Engineer: The target is an NB-ARC and TPR domain protein from leotiomyceta, with this sequence: MAEAEAMYRRALEGYEKAWGPEHTSTLNTINNLGSLYSSQGKMAEAEAMYRRALEGYEKAQDGRSGSHVSTGVGRL

The starting minibinder is: MSELEKAFRRGVKAVRSGDLKGAAEALKDFVSEVNSRPKASPDDKRRALSALRALSKLKKASPLQKNVYKNYIIAAAEVVFRALQ

Here is the predicted structure of the unmutated complex.
Amino acid sequence: MAEAEAMYRRALEGYEKAWGPEHTSTLNTINNLGSLYSSQGKMAEAEAMYRRALEGYEKAQDGRSGSHVSTGVGRL
Amino acid sequence: MSELEKAFRRGVKAVRSGDLKGAAEALKDFVSEVNSRPKASPDDKRRALSALRALSKLKKASPLQKNVYKNYIIAAAEVVFRALQ
Repeated sequence: MAEAEAMYRRALEGYEKAWGPEHTSTLNTINNLGSLYSSQGKMAEAEAMYRRALEGYEKAQDGRSGSHVSTGVGRL
Repeated sequence: MSELEKAFRRGVKAVRSGDLKGAAEALKDFVSEVNSRPKASPDDKRRALSALRALSKLKKASPLQKNVYKNYIIAAAEVVFRALQ
């Protein structure tokens, strides 16, 4: 149980670093770790992990969509 | 059964079944119930609203990301619900 959690947390860190928050391997690991937390009744830990993952995903989306203010000439 | 619990259970069921209209209605009721509770911390209120707002982002997400949004919504609502029991 604690060993499985440690394995998923290490995998998640590696996948996020290597491929980013949107990659299939990263998202699958998030769902697996969240399932583990949920089966243990650790909903606060599950919520915090999902929230951080979605925040990272949304930051990546914002960067790709040009969320920086340039004058309106180059945004779209 | 309290109105908070009714809204929570209805919301979770709707999210799991993909009933986005039902989920939105239930989560709006859930947020309203949370906001009315003297025990609800600012974090509780913020987290409940975050769950509701995540529903609109879920609609635009890829299938795998949809699962992460669904799981977030359910976990966030449950954290708030448990805090107010």

Analyst: All structures and binding changes here are computed predictions, unconfirmed by measurement.

Engineer: The binder's Leu64 touches target Thr24 and Leu27. Is a mutant with valine in its place worse at binding?

Analyst: No, it is predicted to be equivalent, so the starting design remains the parent. Valine loses Thr24, but binder Val68 joins it against Leu27, perhaps compensating.

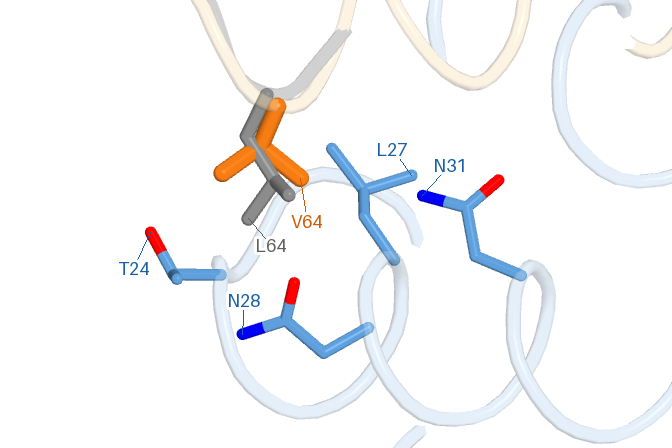
Valine (orange) in place of Leu64 (gray), with target Thr24 and Leu27 (blue). Only one of the repeated predictions is pictured each time, with dashes for its possible hydrogen bonds; a bond that most other predictions lack is treated as absent in the text.

Engineer: Binder Arg47, Tyr72 and Ala75 all contact target Glu47, and Tyr72 also meets Tyr50, Arg51 and Leu54. With tryptophan, proline and glycine in their respective places, is binding tighter or looser?

Analyst: Far looser, by prediction, with no reliable placement on the target. Proline and glycine may destabilize the binder's fourth helix, its main contact surface, though the mutations' effects can't be separated.

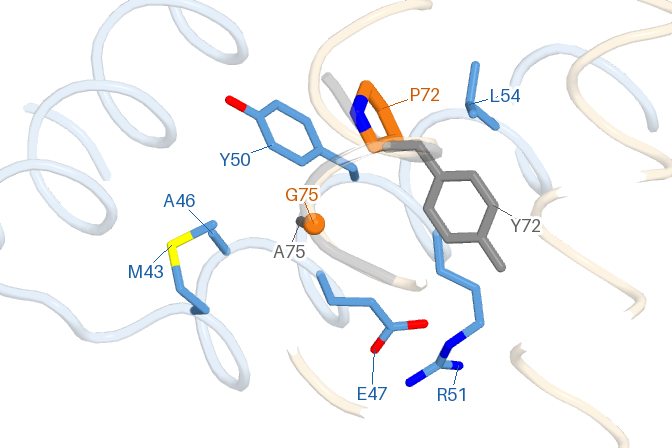
Proline and glycine in place of Tyr72 and Ala75, overlaid on the parent's pose, with target Glu47 and Tyr50.

Engineer: Gln65 touches target Leu27 and hydrogen-bonds to Tyr57. Is tryptophan in its place worth pursuing?

Analyst: Yes, predicted binding improves, and this becomes the parent. Tryptophan gives up the hydrogen bond but covers target Leu27, Ala53, Leu54 and Tyr57, suggesting this patch prefers a nonpolar partner.

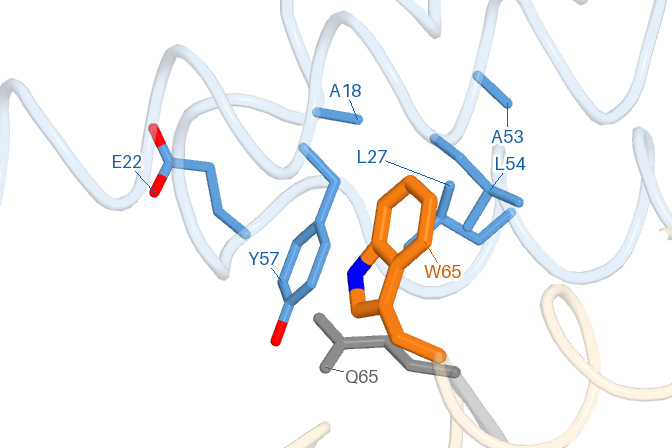
Tryptophan in place of Gln65, with target Leu27, Ala53, Leu54 and Tyr57.

Engineer: Ala75 sits against target Ala46, Glu47 and Tyr50. Is glutamine in its place likely to hurt?

Analyst: Yes, it is predicted to hurt. Glutamine keeps those neighbors and adds a hydrogen bond to target Ser38, but probably crowds a spot suited to something small.

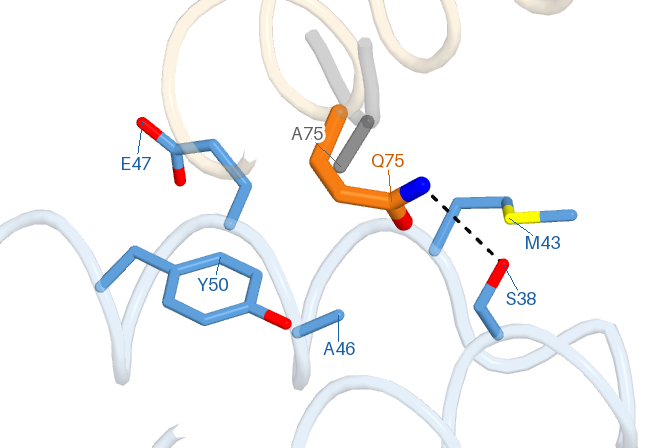
Glutamine in place of Ala75, with target Ser38, Ala46, Glu47 and Tyr50.

Engineer: Asn71 hydrogen-bonds to target Asn31 and touches Tyr50. Would you expect aspartate in its place to help?

Analyst: No, modelled engagement seems unaffected, so asparagine stays. Aspartate loses the hydrogen bond but keeps Tyr50; similar size and polarity may suffice.

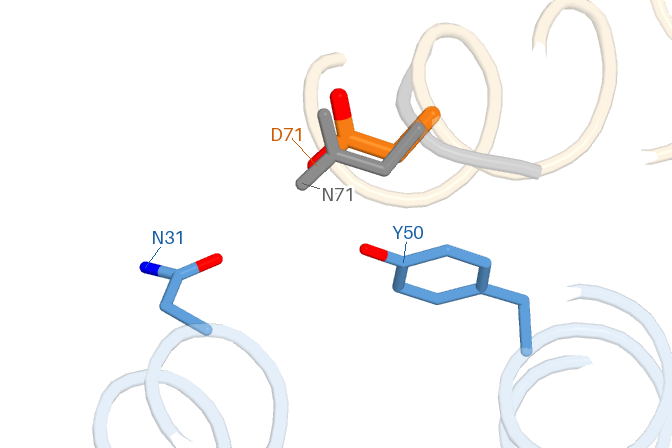
Aspartate in place of Asn71, with target Asn31 and Tyr50.

Engineer: Tyr69 lies against target Leu54 and Tyr57 and hydrogen-bonds to Glu58. Is phenylalanine in its place worse?

Analyst: Yes, predicted binding is worse. The ring still meets Leu54 and Tyr57, so the missing hydroxyl and its bond to Glu58 are the likely cause.

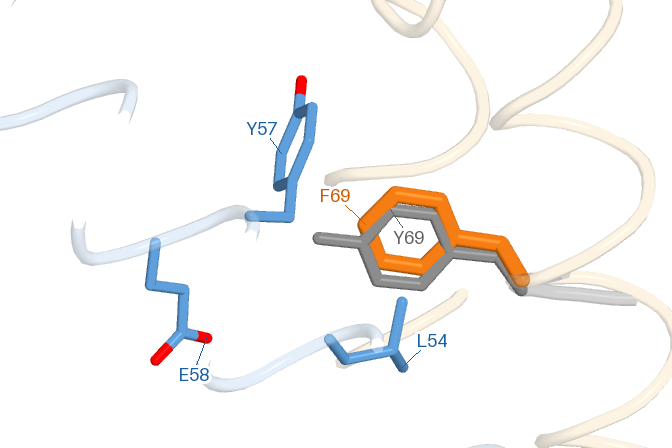
Phenylalanine in place of Tyr69, with target Leu54, Tyr57 and Glu58.

Engineer: Glu78 rests on target Met43. Does isodleucine's nonpolar side chain in its place make binding tighter or looser?

Analyst: Neither; computed affinity matches the parent's. Isoleucine also touches Met43, apparently gaining nothing from being hydrophobic.

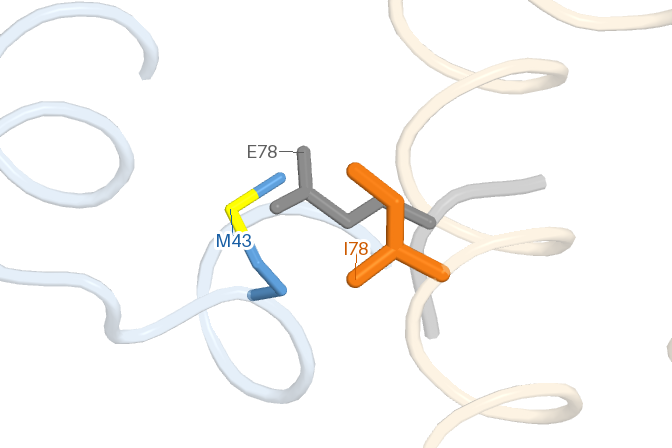
Isoleucine in place of Glu78, with target Met43.

Engineer: Is lysine in place of Trp65, which covers target Leu27, Ala53, Leu54 and Tyr57, worth pursuing?

Analyst: No, it is predicted to bind worse. Lysine forms a salt bridge with target Glu22 but leaves Ala53 and Leu54. A charge seems a poor trade on this largely nonpolar patch.

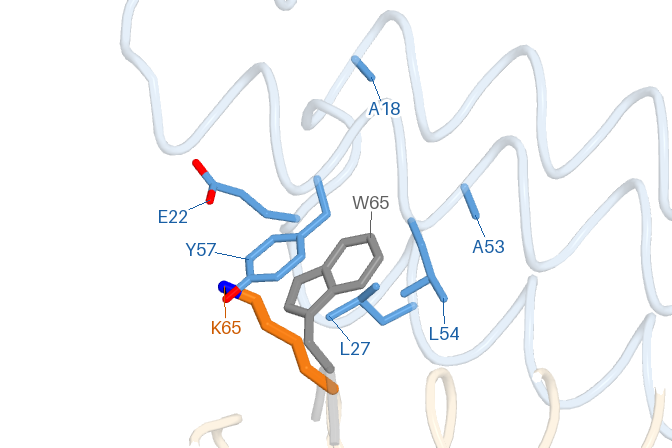
Lysine in place of Trp65, with target Glu22, Leu27 and Tyr57.

Engineer: Take phenylalanine in place of Trp65 on that patch, leucine in place of Tyr69, which bonds to target Glu58, and isoleucine in place of Val79, which touches target Met43 and Ala44. Are they likely to hurt?

Analyst: Yes, together they weaken predicted binding. Phenylalanine keeps tryptophan's partners and isoleucine adds target Glu47, but leucine loses Glu58 and Tyr57 and only grazes Leu54. That loss is a plausible cause, though it isn't isolated here.

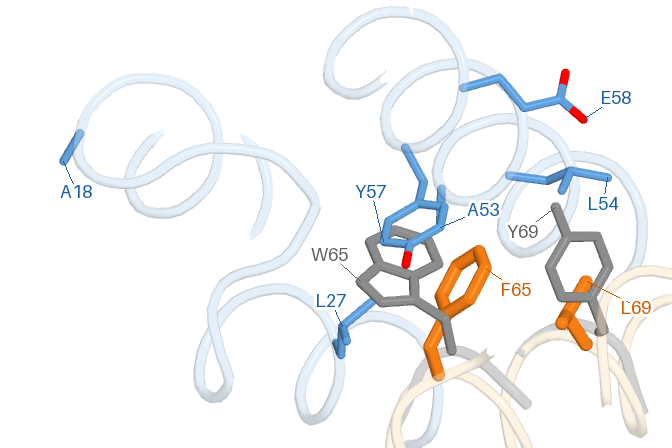
Phenylalanine and leucine in place of Trp65 and Tyr69, with target Leu54, Tyr57 and Glu58.

Engineer: Would you expect lysine in place of Ala75, beside target Ala46, Glu47 and Tyr50, to help?

Analyst: No, it is expected to hinder engagement. Lysine adds target Met43, while binder Arg47 loses its close fit against Glu47. As with glutamine, the side chain is probably too long.

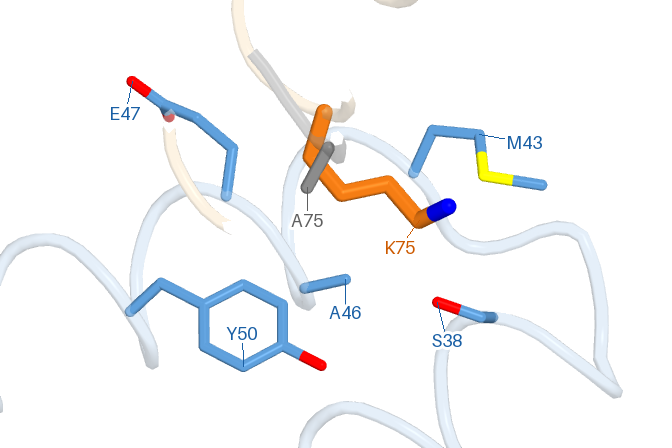
Lysine in place of Ala75, with target Met43, Ala46, Glu47 and Tyr50.

Engineer: Trp65 still spans target Leu27, Ala53, Leu54 and Tyr57. Is the mutant with valine in its place worse?

Analyst: No, it is predicted to be better, and becomes the parent. Valine touches only Tyr57, which binder Tyr69 no longer reaches, while binder Leu64 gains target Asn28. A compact nonpolar residue may let the helix settle better, though the contacts alone don't explain the gain.

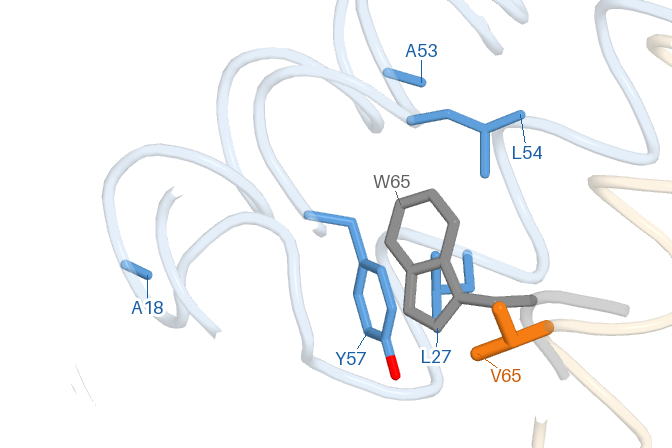
Valine in place of Trp65, with target Leu27, Leu54 and Tyr57.

Engineer: Arg47, on the binder's third helix, forms a salt bridge with target Glu47. Is binding tighter or looser with lysine in its place?

Analyst: Neither, by prediction. Lysine preserves the bridge, so either positive residue seems to serve.

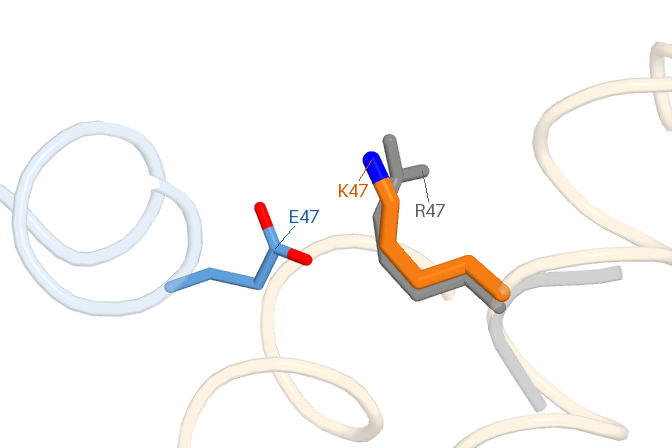
Lysine in place of Arg47, with target Glu47.

Engineer: Binder Ser50, on the same helix, makes no lasting contact with the target. Is isoleucine in its place worth pursuing?

Analyst: Not for binding, which is predicted to be unchanged. Isoleucine finds no consistent partner either.

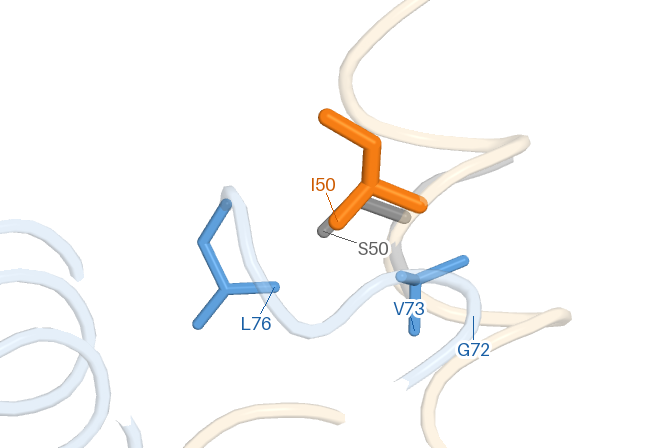
Isoleucine in place of Ser50, with target Gly72, Val73 and Leu76.

Engineer: Is aspartate in place of Glu78, next to target Met43, likely to hurt?

Analyst: No, the modelled interaction stays about the same. The shorter acid still reaches Met43, so length seems unimportant here.

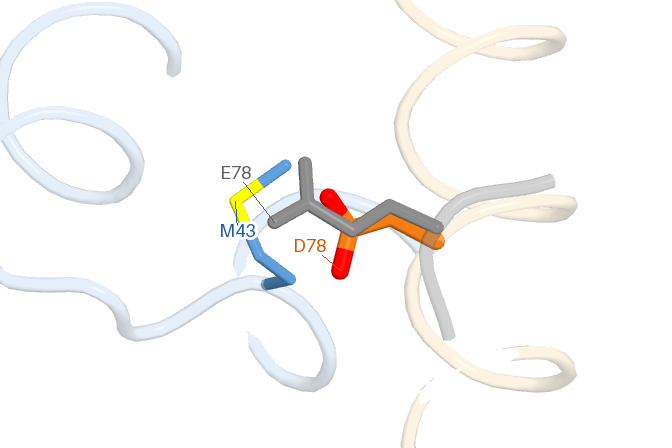
Aspartate in place of Glu78, with target Met43.

Engineer: Binder Glu25 has no regular target partner, Leu64 touches target Thr24, Leu27 and Asn28, and Asn67 grazes target Asn31. Would you expect serine, valine and glutamine in their respective places to help?

Analyst: Yes, they are predicted to help, and all three enter the parent. Serine stays unengaged, valine keeps Leu27 and Asn28, glutamine lies against Asn31, and binder Val68 gains Leu27. Valine alone was neutral in an earlier parent, so glutamine's longer reach is a possible explanation, but no single mutation can be credited.

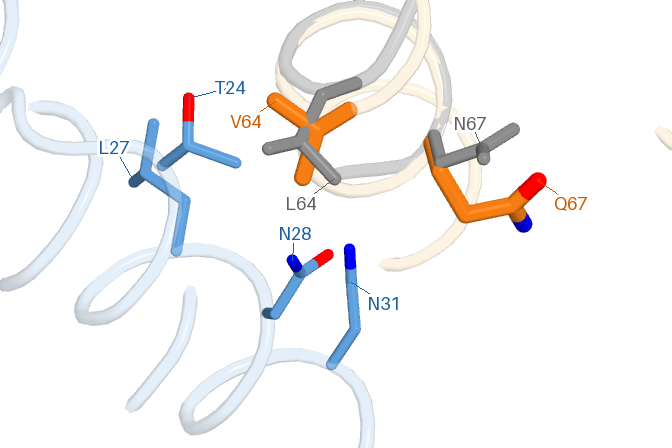
Valine and glutamine in place of Leu64 and Asn67, with target Leu27, Asn28 and Asn31.

Engineer: Binder Arg47 pairs with target Glu47, Tyr72 lies across target Glu47, Tyr50, Arg51 and Leu54, and Glu78 touches target Met43. Is a mutant with lysine, arginine and valine in their respective places worse?

Analyst: Yes, far worse in the prediction. Lysine and arginine both bridge to Glu47 and valine keeps Met43, but arginine brings its positive charge close to target Arg51, and binder Val64 and Gln67 lose their contacts. Since positions 47 and 78 tolerated earlier single changes, replacing Tyr72 is the likeliest cause, though unproven.

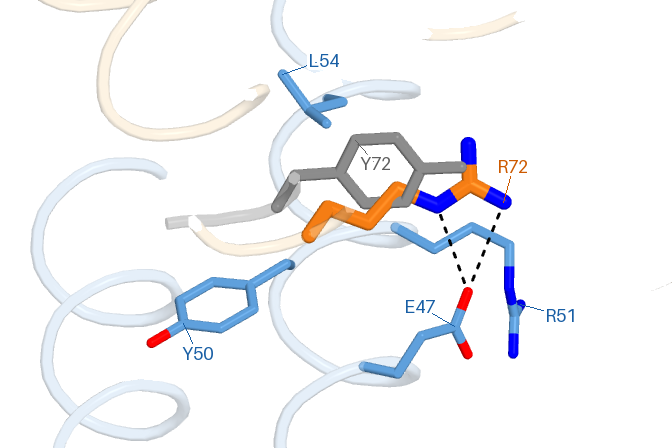
Arginine in place of Tyr72, with target Glu47, Tyr50, Arg51 and Leu54.

Engineer: In this parent, Glu78 still touches target Met43. Is binding tighter or looser with aspartate in its place?

Analyst: Neither; predicted affinity again matches. Aspartate keeps Met43, and binder Tyr69 picks up target Val73 without evident benefit.

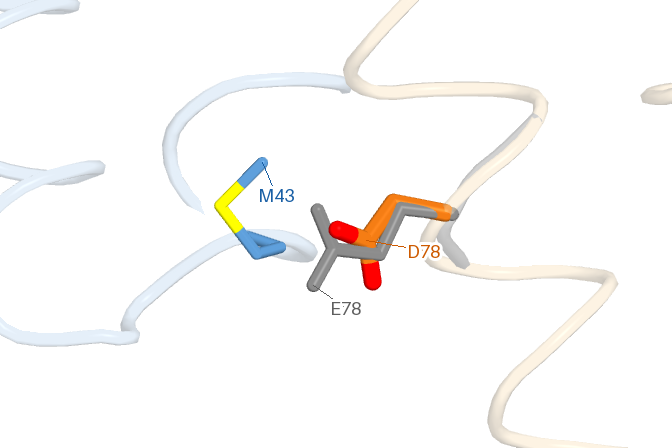
Aspartate in place of Glu78, with target Met43.

Engineer: Binder Ala76 just brushes target Glu47. Is aspartate in its place worth pursuing?

Analyst: No, predicted binding is far worse. Aspartate presses a negative charge against Glu47, binder Arg47 fits less closely there, and Val64 loses target Leu27 and Asn28. Repulsion probably unseats the helix.

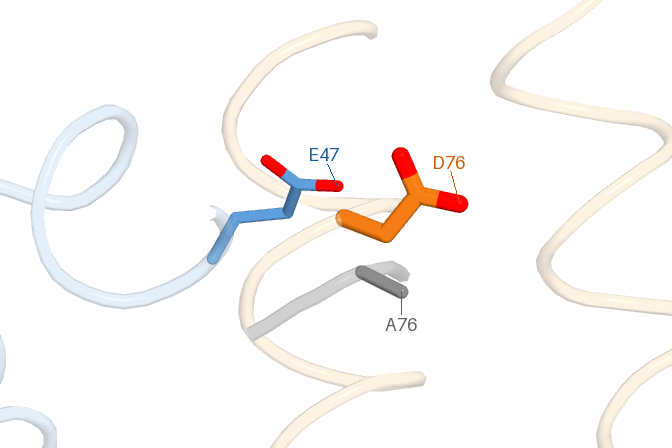
Aspartate in place of Ala76, with target Glu47.

Engineer: Is valine in place of Asn71, which hydrogen-bonds to target Asn31 and touches Tyr50, likely to hurt?

Analyst: Yes, it is predicted to hurt badly. Valine keeps Tyr50 but loses the bond, while binder Val64 and Ala75 lose target Asn28 and Ala46, respectively. Aspartate lost that bond harmlessly, so valine's branched, nonpolar shape is the likelier problem.

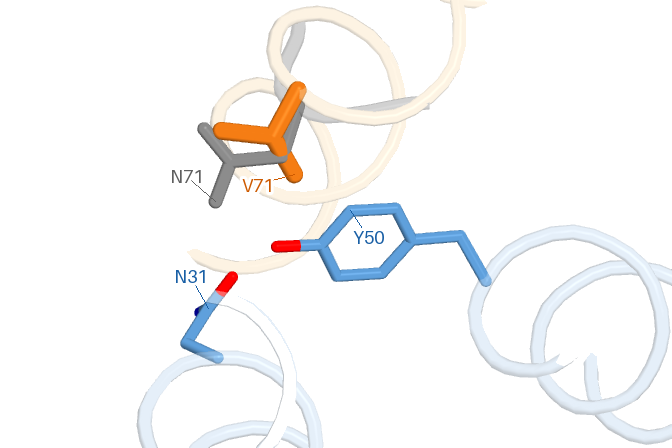
Valine in place of Asn71, with target Asn31 and Tyr50.

Engineer: Which design is best overall?

Analyst: The one carrying Ser25, Val64, Val65 and Gln67, which has a confidently modelled interface and is predicted to bind far better than the start: MSELEKAFRRGVKAVRSGDLKGAASALKDFVSEVNSRPKASPDDKRRALSALRALSKLKKASPVVKQVYKNYIIAAAEVVFRALQ

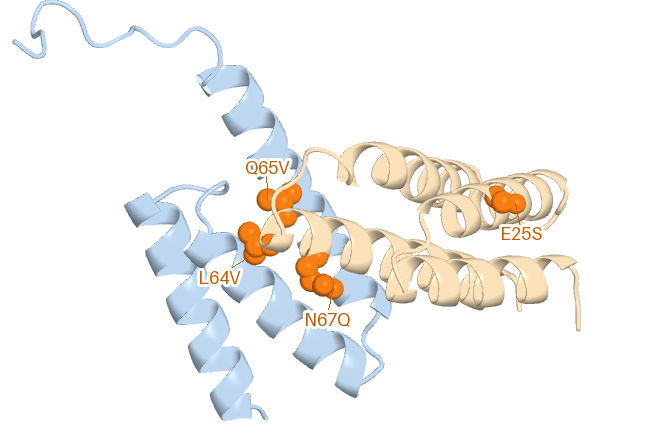
The final complex, with the target pale blue, the binder pale orange and side chains that differ from the start as orange spheres.

Engineer: What does this target want from a binder?

Analyst: The predictions favor a helix that lays Tyr72 across target Glu47, Tyr50, Arg51 and Leu54, with Tyr69 offering its hydroxyl to target Glu58. Binder Val68 and Val79 add nonpolar contacts, while Arg47 and Lys57 on the neighboring helix pair with target Glu47 and Glu58.

On the binder, they favor a nonpolar residue at 65, with valine the best tried, a small polar one at 71, and alanine at 75. Ser25, Val64 and Gln67 are favored as a set, and position 78 is tolerant. They disfavor lysine at 65, losing the hydroxyl at 69, valine at 71, long side chains at 75 and negative charge at 76. Proline or arginine at 72 also looks best avoided, although each appears only alongside other mutations.